Interviewer: The target is a YceI family protein from Pseudonocardiales.

Target sequence: MTRFTITPGRSELTAVANSSVHPIHGEGKPLSGWVEAVVNDGAVDVSRPASAHLELEVTSLRADNPLVNREIQRRLDPRRYPTVRADIDELSELGNGRYGVRGKLSLHGITQEVSGEAAIAVGPDGVMKVDGELTLDIREYGLEPPKVLGLRVYPEVDVRLKVVATPD

Starting minibinder sequence: SSFLDEQIEYAKDILKEEKDNAEEWAKHLKKQFREVYKILAPGSSDEYFERVFNEFDSELEEFVESLQ

The predicted pose of the binder on its target:
Amino acid sequence: MTRFTITPGRSELTAVANSSVHPIHGEGKPLSGWVEAVVNDGAVDVSRPASAHLELEVTSLRADNPLVNREIQRRLDPRRYPTVRADIDELSELGNGRYGVRGKLSLHGITQEVSGEAAIAVGPDGVMKVDGELTLDIREYGLEPPKVLGLRVYPEVDVRLKVVATPD
Amino acid sequence: SSFLDEQIEYAKDILKEEKDNAEEWAKHLKKQFREVYKILAPGSSDEYFERVFNEFDSELEEFVESLQ
């Protein structure tokens, strides 16, 4: 069992939401947290226990539209709910370095079960790299999509994570 | 016209909330209005569009001046 600590400056979240006009792109960094797993030959051993914790400050989230960005920050209320957190409790093997991932996401004071997929590899230097993805619906977290001067943002958000984690 | 009135009221609500930075936020609002309107009304003439935008611009500038 090896614990890998996420390198905040080399890890980030990106997001895409559709709208009535064009896609809205978002990002969040730094990501922090850890991964605990058994690694054999650069791959995670899914027959052994694995877990992870991911954390992101809500105030680090930015959209590529200033008015949408303002609405995101107001709706997420970071004074009351300062962090987005994910706790991963299950991995399954999909082949070719890809894994099914399940856990819980805490956002806006609400926790939901989530699932997604990730490419996970550990290089010869012992560094873990993760390229993960999931789609979420913000309404499940008590959030209604904003309307901004005729721009209507849809509730489905496609999320990508890029994580770089070093062994402890 | 009613679409324009709705957008002006939305913009004024933001400007009231952001009064300490109203000039900066007015620039963001004008830019967004111009972008969205062209997409929502692609058949509008340049002349009609400029009239609509000039009204939006004027309403926001007047409102920003009214904020102290």

Designer: Every structure and binding effect we discuss is a computational prediction, not a measurement.

Interviewer: The first step makes L29I and Q32L in the binder. Both old residues rest against the target's L67 and L149, and Q32 also hydrogen-bonds to target N65 and the backbone of V148. What happens?

Designer: Computed binding goes up, and this becomes the template, the design that further substitutions build on. I29 keeps the same partners. L32 gives up the hydrogen bonds and nestles among target L67, V148, L149 and L151. Elsewhere, binder F3 reaches target G150, binder V36 reaches L151, and binder Y10 hydrogen-bonds to E71. Leucine probably suits this greasy patch better than a polar amide, though either substitution could be responsible.

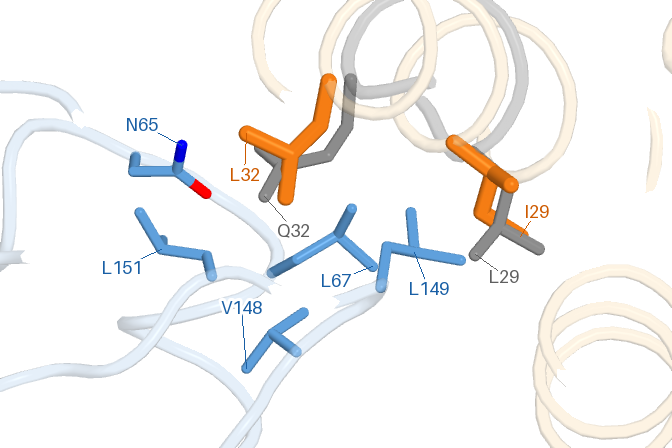
Binder Q32L and L29I near target N65, L67, V148, L149 and L151, with old side chains gray, new ones orange and target residues blue. Dashes in these pictures mark polar contacts in a single prediction; a bond that most other predictions lack is treated as absent in the text.

Interviewer: Next come E17M and V36A. Binder E17 forms salt bridges with target R70 and R74, while V36, in helix 2, touches target V21, G150 and L151.

Designer: The pair ranks far worse. The binder cannot be placed reliably, so there are no new contacts to read. Methionine lacks the charge and alanine fills less space, and either loss might matter.

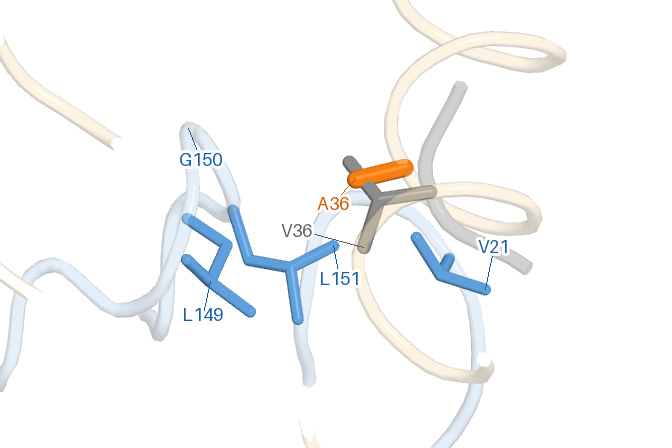
Binder V36A beside target V21, L149, G150 and L151.

Interviewer: What about E17R alone, replacing that helix 1 glutamate between the target's R70 and R74?

Designer: Computed binding goes down sharply. R17 puts a positive charge close to both arginines, so attraction has likely turned into repulsion. The template keeps E17.

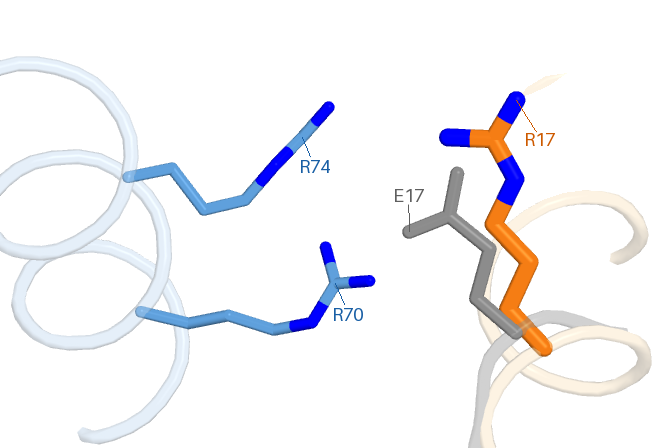
Binder E17R with target R70 and R74.

Interviewer: F49L changes a residue in the binder's helix 3 that has no consistent contact with the target. How does it fare?

Designer: It ranks better and joins the template. L49 makes no lasting contact either, so the interface doesn't explain the gain. An effect on how the binder's own helices fit together is one possibility.

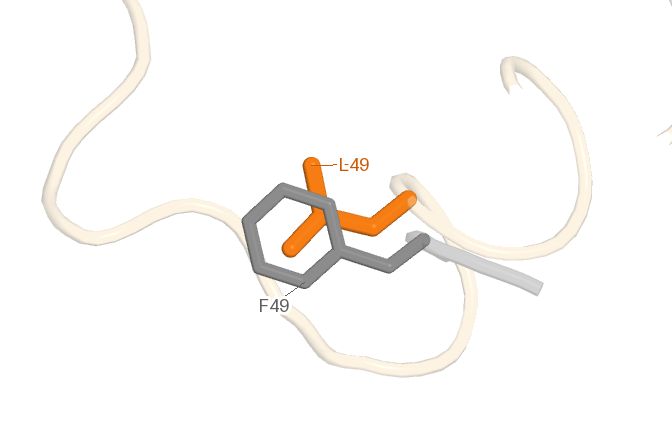
Binder F49L, with no target residue near enough to show.

Interviewer: Now I14Q with L32F. Binder I14 lies against target R70, and L32 sits among target L67, V148, L149 and L151.

Designer: This is expected to be a much weaker binder, and neither substitution is kept. No trustworthy bound arrangement emerges. Phenylalanine may crowd the patch, or glutamine may be a poor partner for the nonpolar stem of R70.

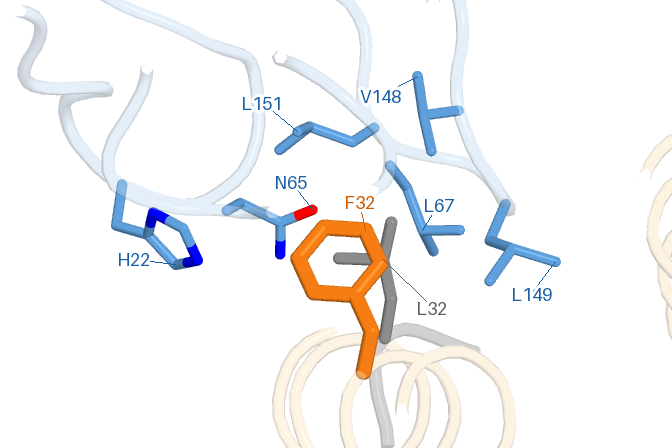
Binder L32F amid target H22, N65, L67, V148, L149 and L151.

Interviewer: And E17Q with W25Y? Binder E17 pairs with the two target arginines, and W25, in helix 2, covers target P66, L67 and R70.

Designer: That ranks far below the template. Q17 offers a hydrogen bond to R70 in place of the salt bridges, and Y25 reaches P66 and L67 but not R70. Both substitutions plausibly loosen the hold on that arginine, though their effects can't be separated.

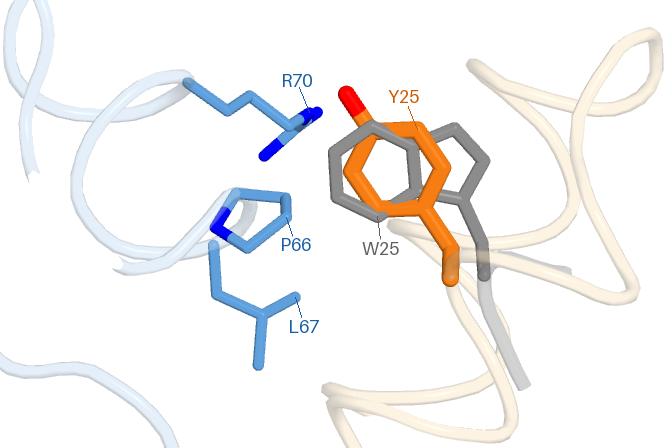
Binder W25Y next to target P66, L67 and R70.

Interviewer: The next step combines F3P and F33V. Binder F3 touches target G150, while F33 only grazes target L149.

Designer: Computed binding is essentially unchanged, and the template stands. P3 loses the G150 contact, while V33 settles against L149. Binder Y10 also moves its hydrogen bond from target E71 to the backbone of K147. These changes may be minor, or they may cancel.

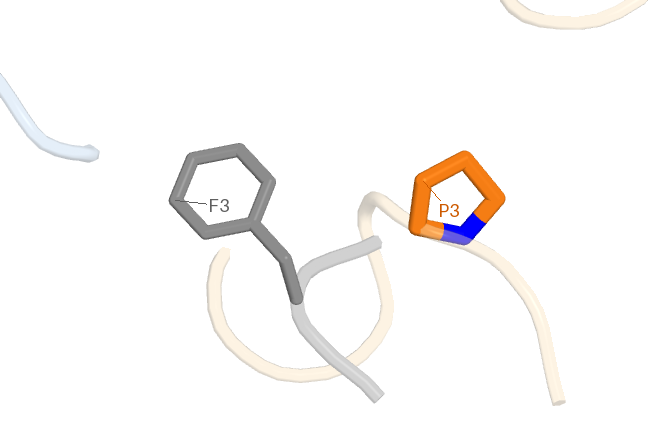
Binder F3P, with the old binder overlaid on the new pose and no target residue close enough to draw.

Interviewer: What of H28D and I39V, both in helix 2? Binder H28 leans on target P66 and L67, and I39 on target V21.

Designer: Together they rank better, and both enter the template. D28 touches only P66, and V39 still meets V21. No new contact accounts for the gain. Extra negative charge might suit a target helix carrying arginines, but D28 shows no salt bridge, and neither substitution is tested alone.

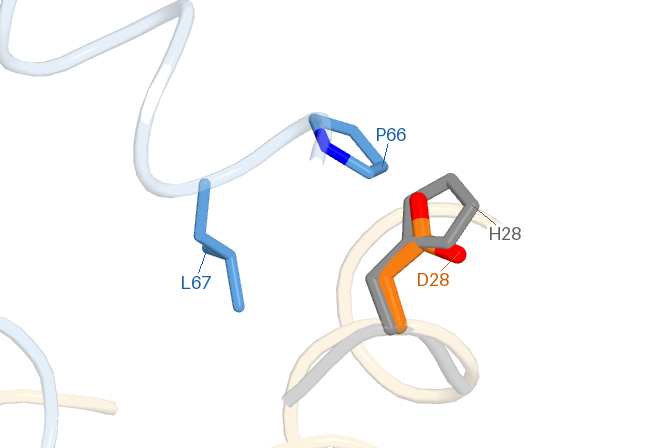
Binder H28D alongside target P66 and L67.

Interviewer: Then Y10R and E18N. Binder Y10 hydrogen-bonds to target E71 and lies against V148 and L149. Binder E18, in a loop, has a salt bridge to target R70.

Designer: Computed binding drops a long way, so both are discarded. R10 only brushes L149 and forms no salt bridge with E71, while N18 hardly reaches R70. Losing the aromatic ring against the target's hydrophobic loop is a plausible cause, although the lost charge could contribute.

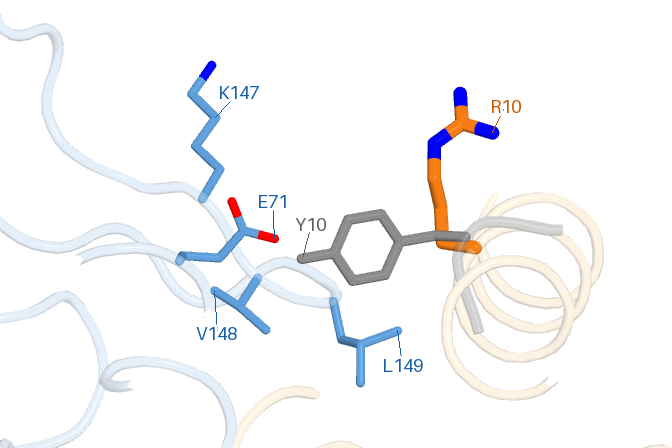
Binder Y10R with target E71, K147, V148 and L149.

Interviewer: How do F3M and L32V do? Binder F3 meets target G150, and L32 contacts target L67, V148, L149 and L151.

Designer: They rank far worse and are left behind. M3 has no stable contact. V32 keeps L67 and L149 and picks up target P66, but loses V148 and L151, and binder I29 comes off L149. Since F3 was replaced earlier without a net cost, I suspect the valine, which is shorter than leucine and less suited to a helix.

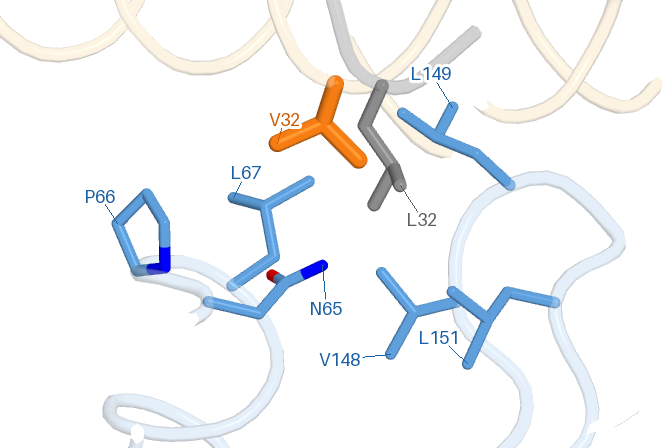
Binder L32V among target N65, P66, L67, V148, L149 and L151.

Interviewer: V36L is a single substitution, at the binder valine touching target V21, G150 and L151.

Designer: The prediction is a much weaker binder, so V36 stays. L36 keeps V21 and L151 but trades G150 for L149. Binder Y10 loses its hydrogen bond to target E71, binder D28 leaves P66, and binder L32 leaves V148. The added bulk seems to shift the fit across the interface.

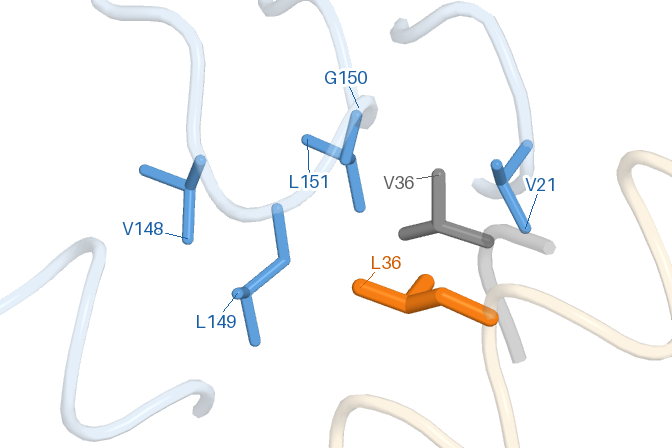
Binder V36L near target V21, V148, L149, G150 and L151.

Interviewer: And D46E? Binder D46, in helix 3, has no regular partner on the target.

Designer: The ranking holds about level, and the template keeps D46. E46 finds no partner either, as one might expect from a substitution that preserves charge outside the interface.

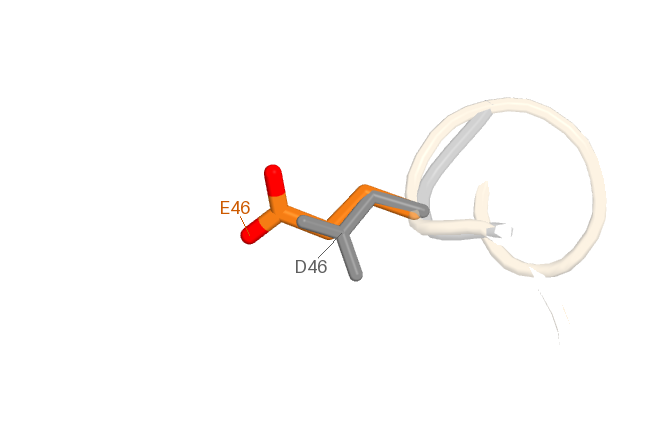
Binder D46E, with no target residue within drawing range.

Interviewer: E18D shortens the binder's loop glutamate, which forms a salt bridge with target R70. What follows?

Designer: Computed binding stays about the same, and the substitution isn't adopted. D18 no longer holds a target contact, so this salt bridge appears dispensable. That points toward Y10R as the larger problem in its pairing with E18N, though aspartate keeps a charge that asparagine lacks.

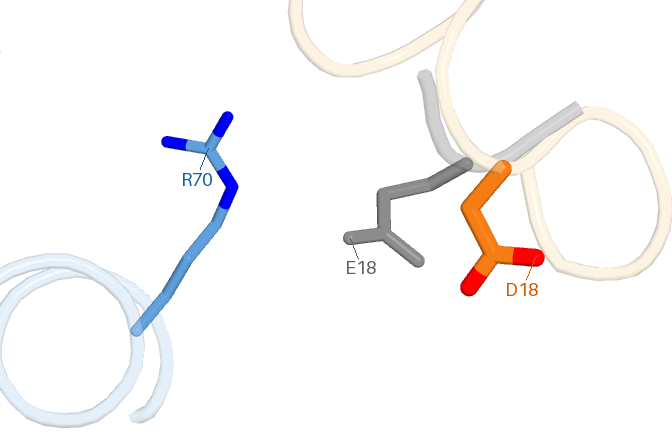
Binder E18D and target R70.

Interviewer: Now W25I with F33M. Binder W25 spans target P66, L67 and R70, and F33 just skims target L149.

Designer: This ranks much worse, leaving the template as it is. I25 retains only a glancing contact with L67. M33 does rest on L149, but binder V36 loses target L151. Both tryptophan replacements shed R70 and fare badly, suggesting that the broad ring matters, though each comes with a second substitution.

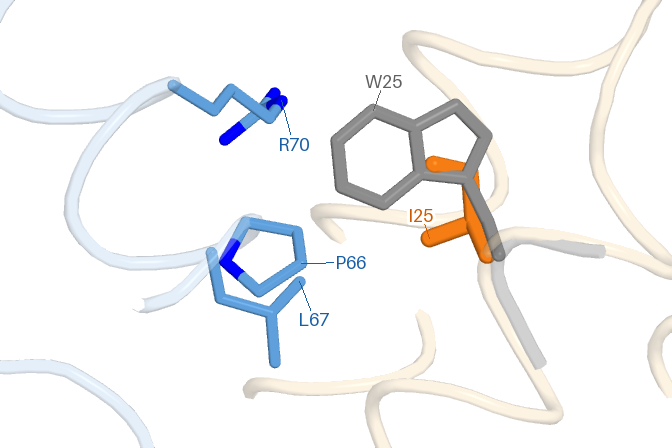
Binder W25I beside target P66, L67 and R70.

Interviewer: What about F3H and V36I? Binder F3 lies on target G150, and V36 on target V21, G150 and L151.

Designer: Computed binding falls steeply, and neither is carried forward. H3 makes no persistent contact. I36 touches L149 and L151 but loses V21 and G150. Binder L32 slides from target V148 and L149 toward N65 and P66, and binder Q7 moves its hydrogen bond from the backbone of G150 to that of L149. As with V36L, a larger side chain probably displaces the target loop relative to the binder.

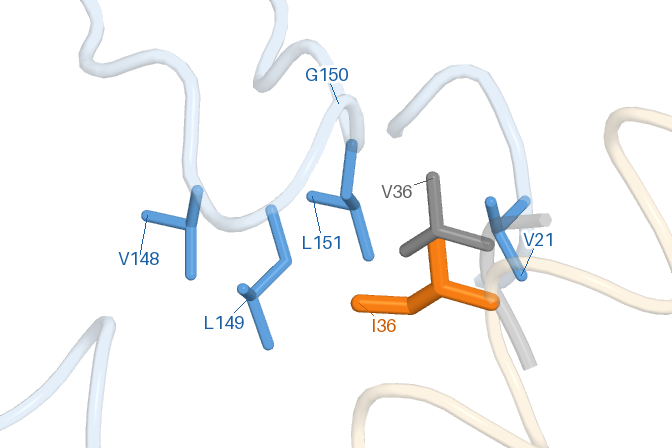
Binder V36I with target V21, V148, L149, G150 and L151.

Interviewer: F56N replaces a phenylalanine in the binder's helix 3 that is only lightly in contact with target L149.

Designer: It is expected to be a far weaker binder, and the prediction gives no dependable placement. So slight a contact hardly explains that. F56 may belong to the binder's hydrophobic core, where a polar asparagine could unsettle the helices that face the target.

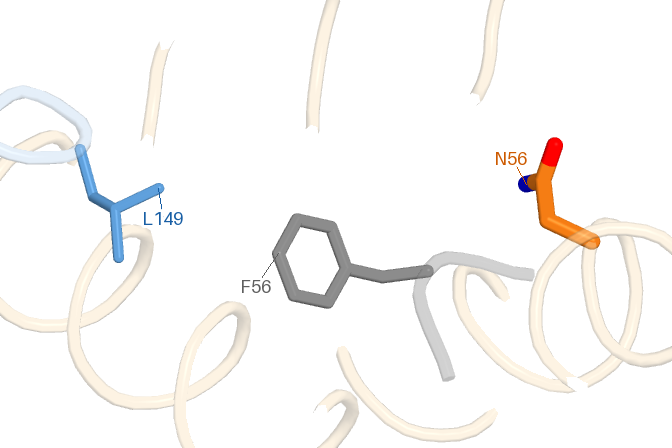
Binder F56N near target L149, with the variant overlaid on the earlier design's pose.

Interviewer: Which design comes out best overall?

Designer: The template carrying H28D, L29I, Q32L, I39V and F49L. It ranks far better than the starting design, and its interface is predicted with confidence.

Final sequence: SSFLDEQIEYAKDILKEEKDNAEEWAKDIKKLFREVYKVLAPGSSDEYLERVFNEFDSELEEFVESLQ

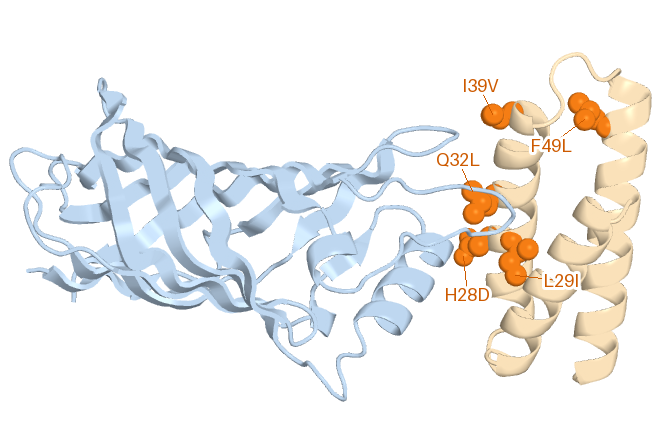
The whole final complex, with the target pale blue, the binder pale orange and side chains that differ from the start as orange spheres.

Interviewer: So what does this target want from a binder?

Designer: The predictions favor a closely fitted hydrophobic surface against target L67 and the loop from V148 to L151. On the binder, that means leucine at 32 with I29 beside it, and valine at 36, where even leucine seems too large. Binder Y10 adds a ring against the loop and a hydrogen bond to target E71, while binder Q7 holds the backbone of G150.

Along the target's helix, they favor glutamate at binder position 17, facing R70 and R74, and a broad tryptophan at 25, across P66, L67 and R70. Binder D28 on target P66 and binder V39 on target V21 are favored as a pair. In the binder's helix 3, L49 and F56 are preferred, perhaps for the fold, while positions 3, 18, 33 and 46 tolerate at least some change.

They argue most directly against a positive charge at binder position 17, extra bulk at 36 and a small polar residue at 56. Less certainly, because those substitutions come in pairs, they also disfavor neutralizing E17, replacing Y10, shrinking W25 or V36, making I14 polar, and resizing L32 in either direction.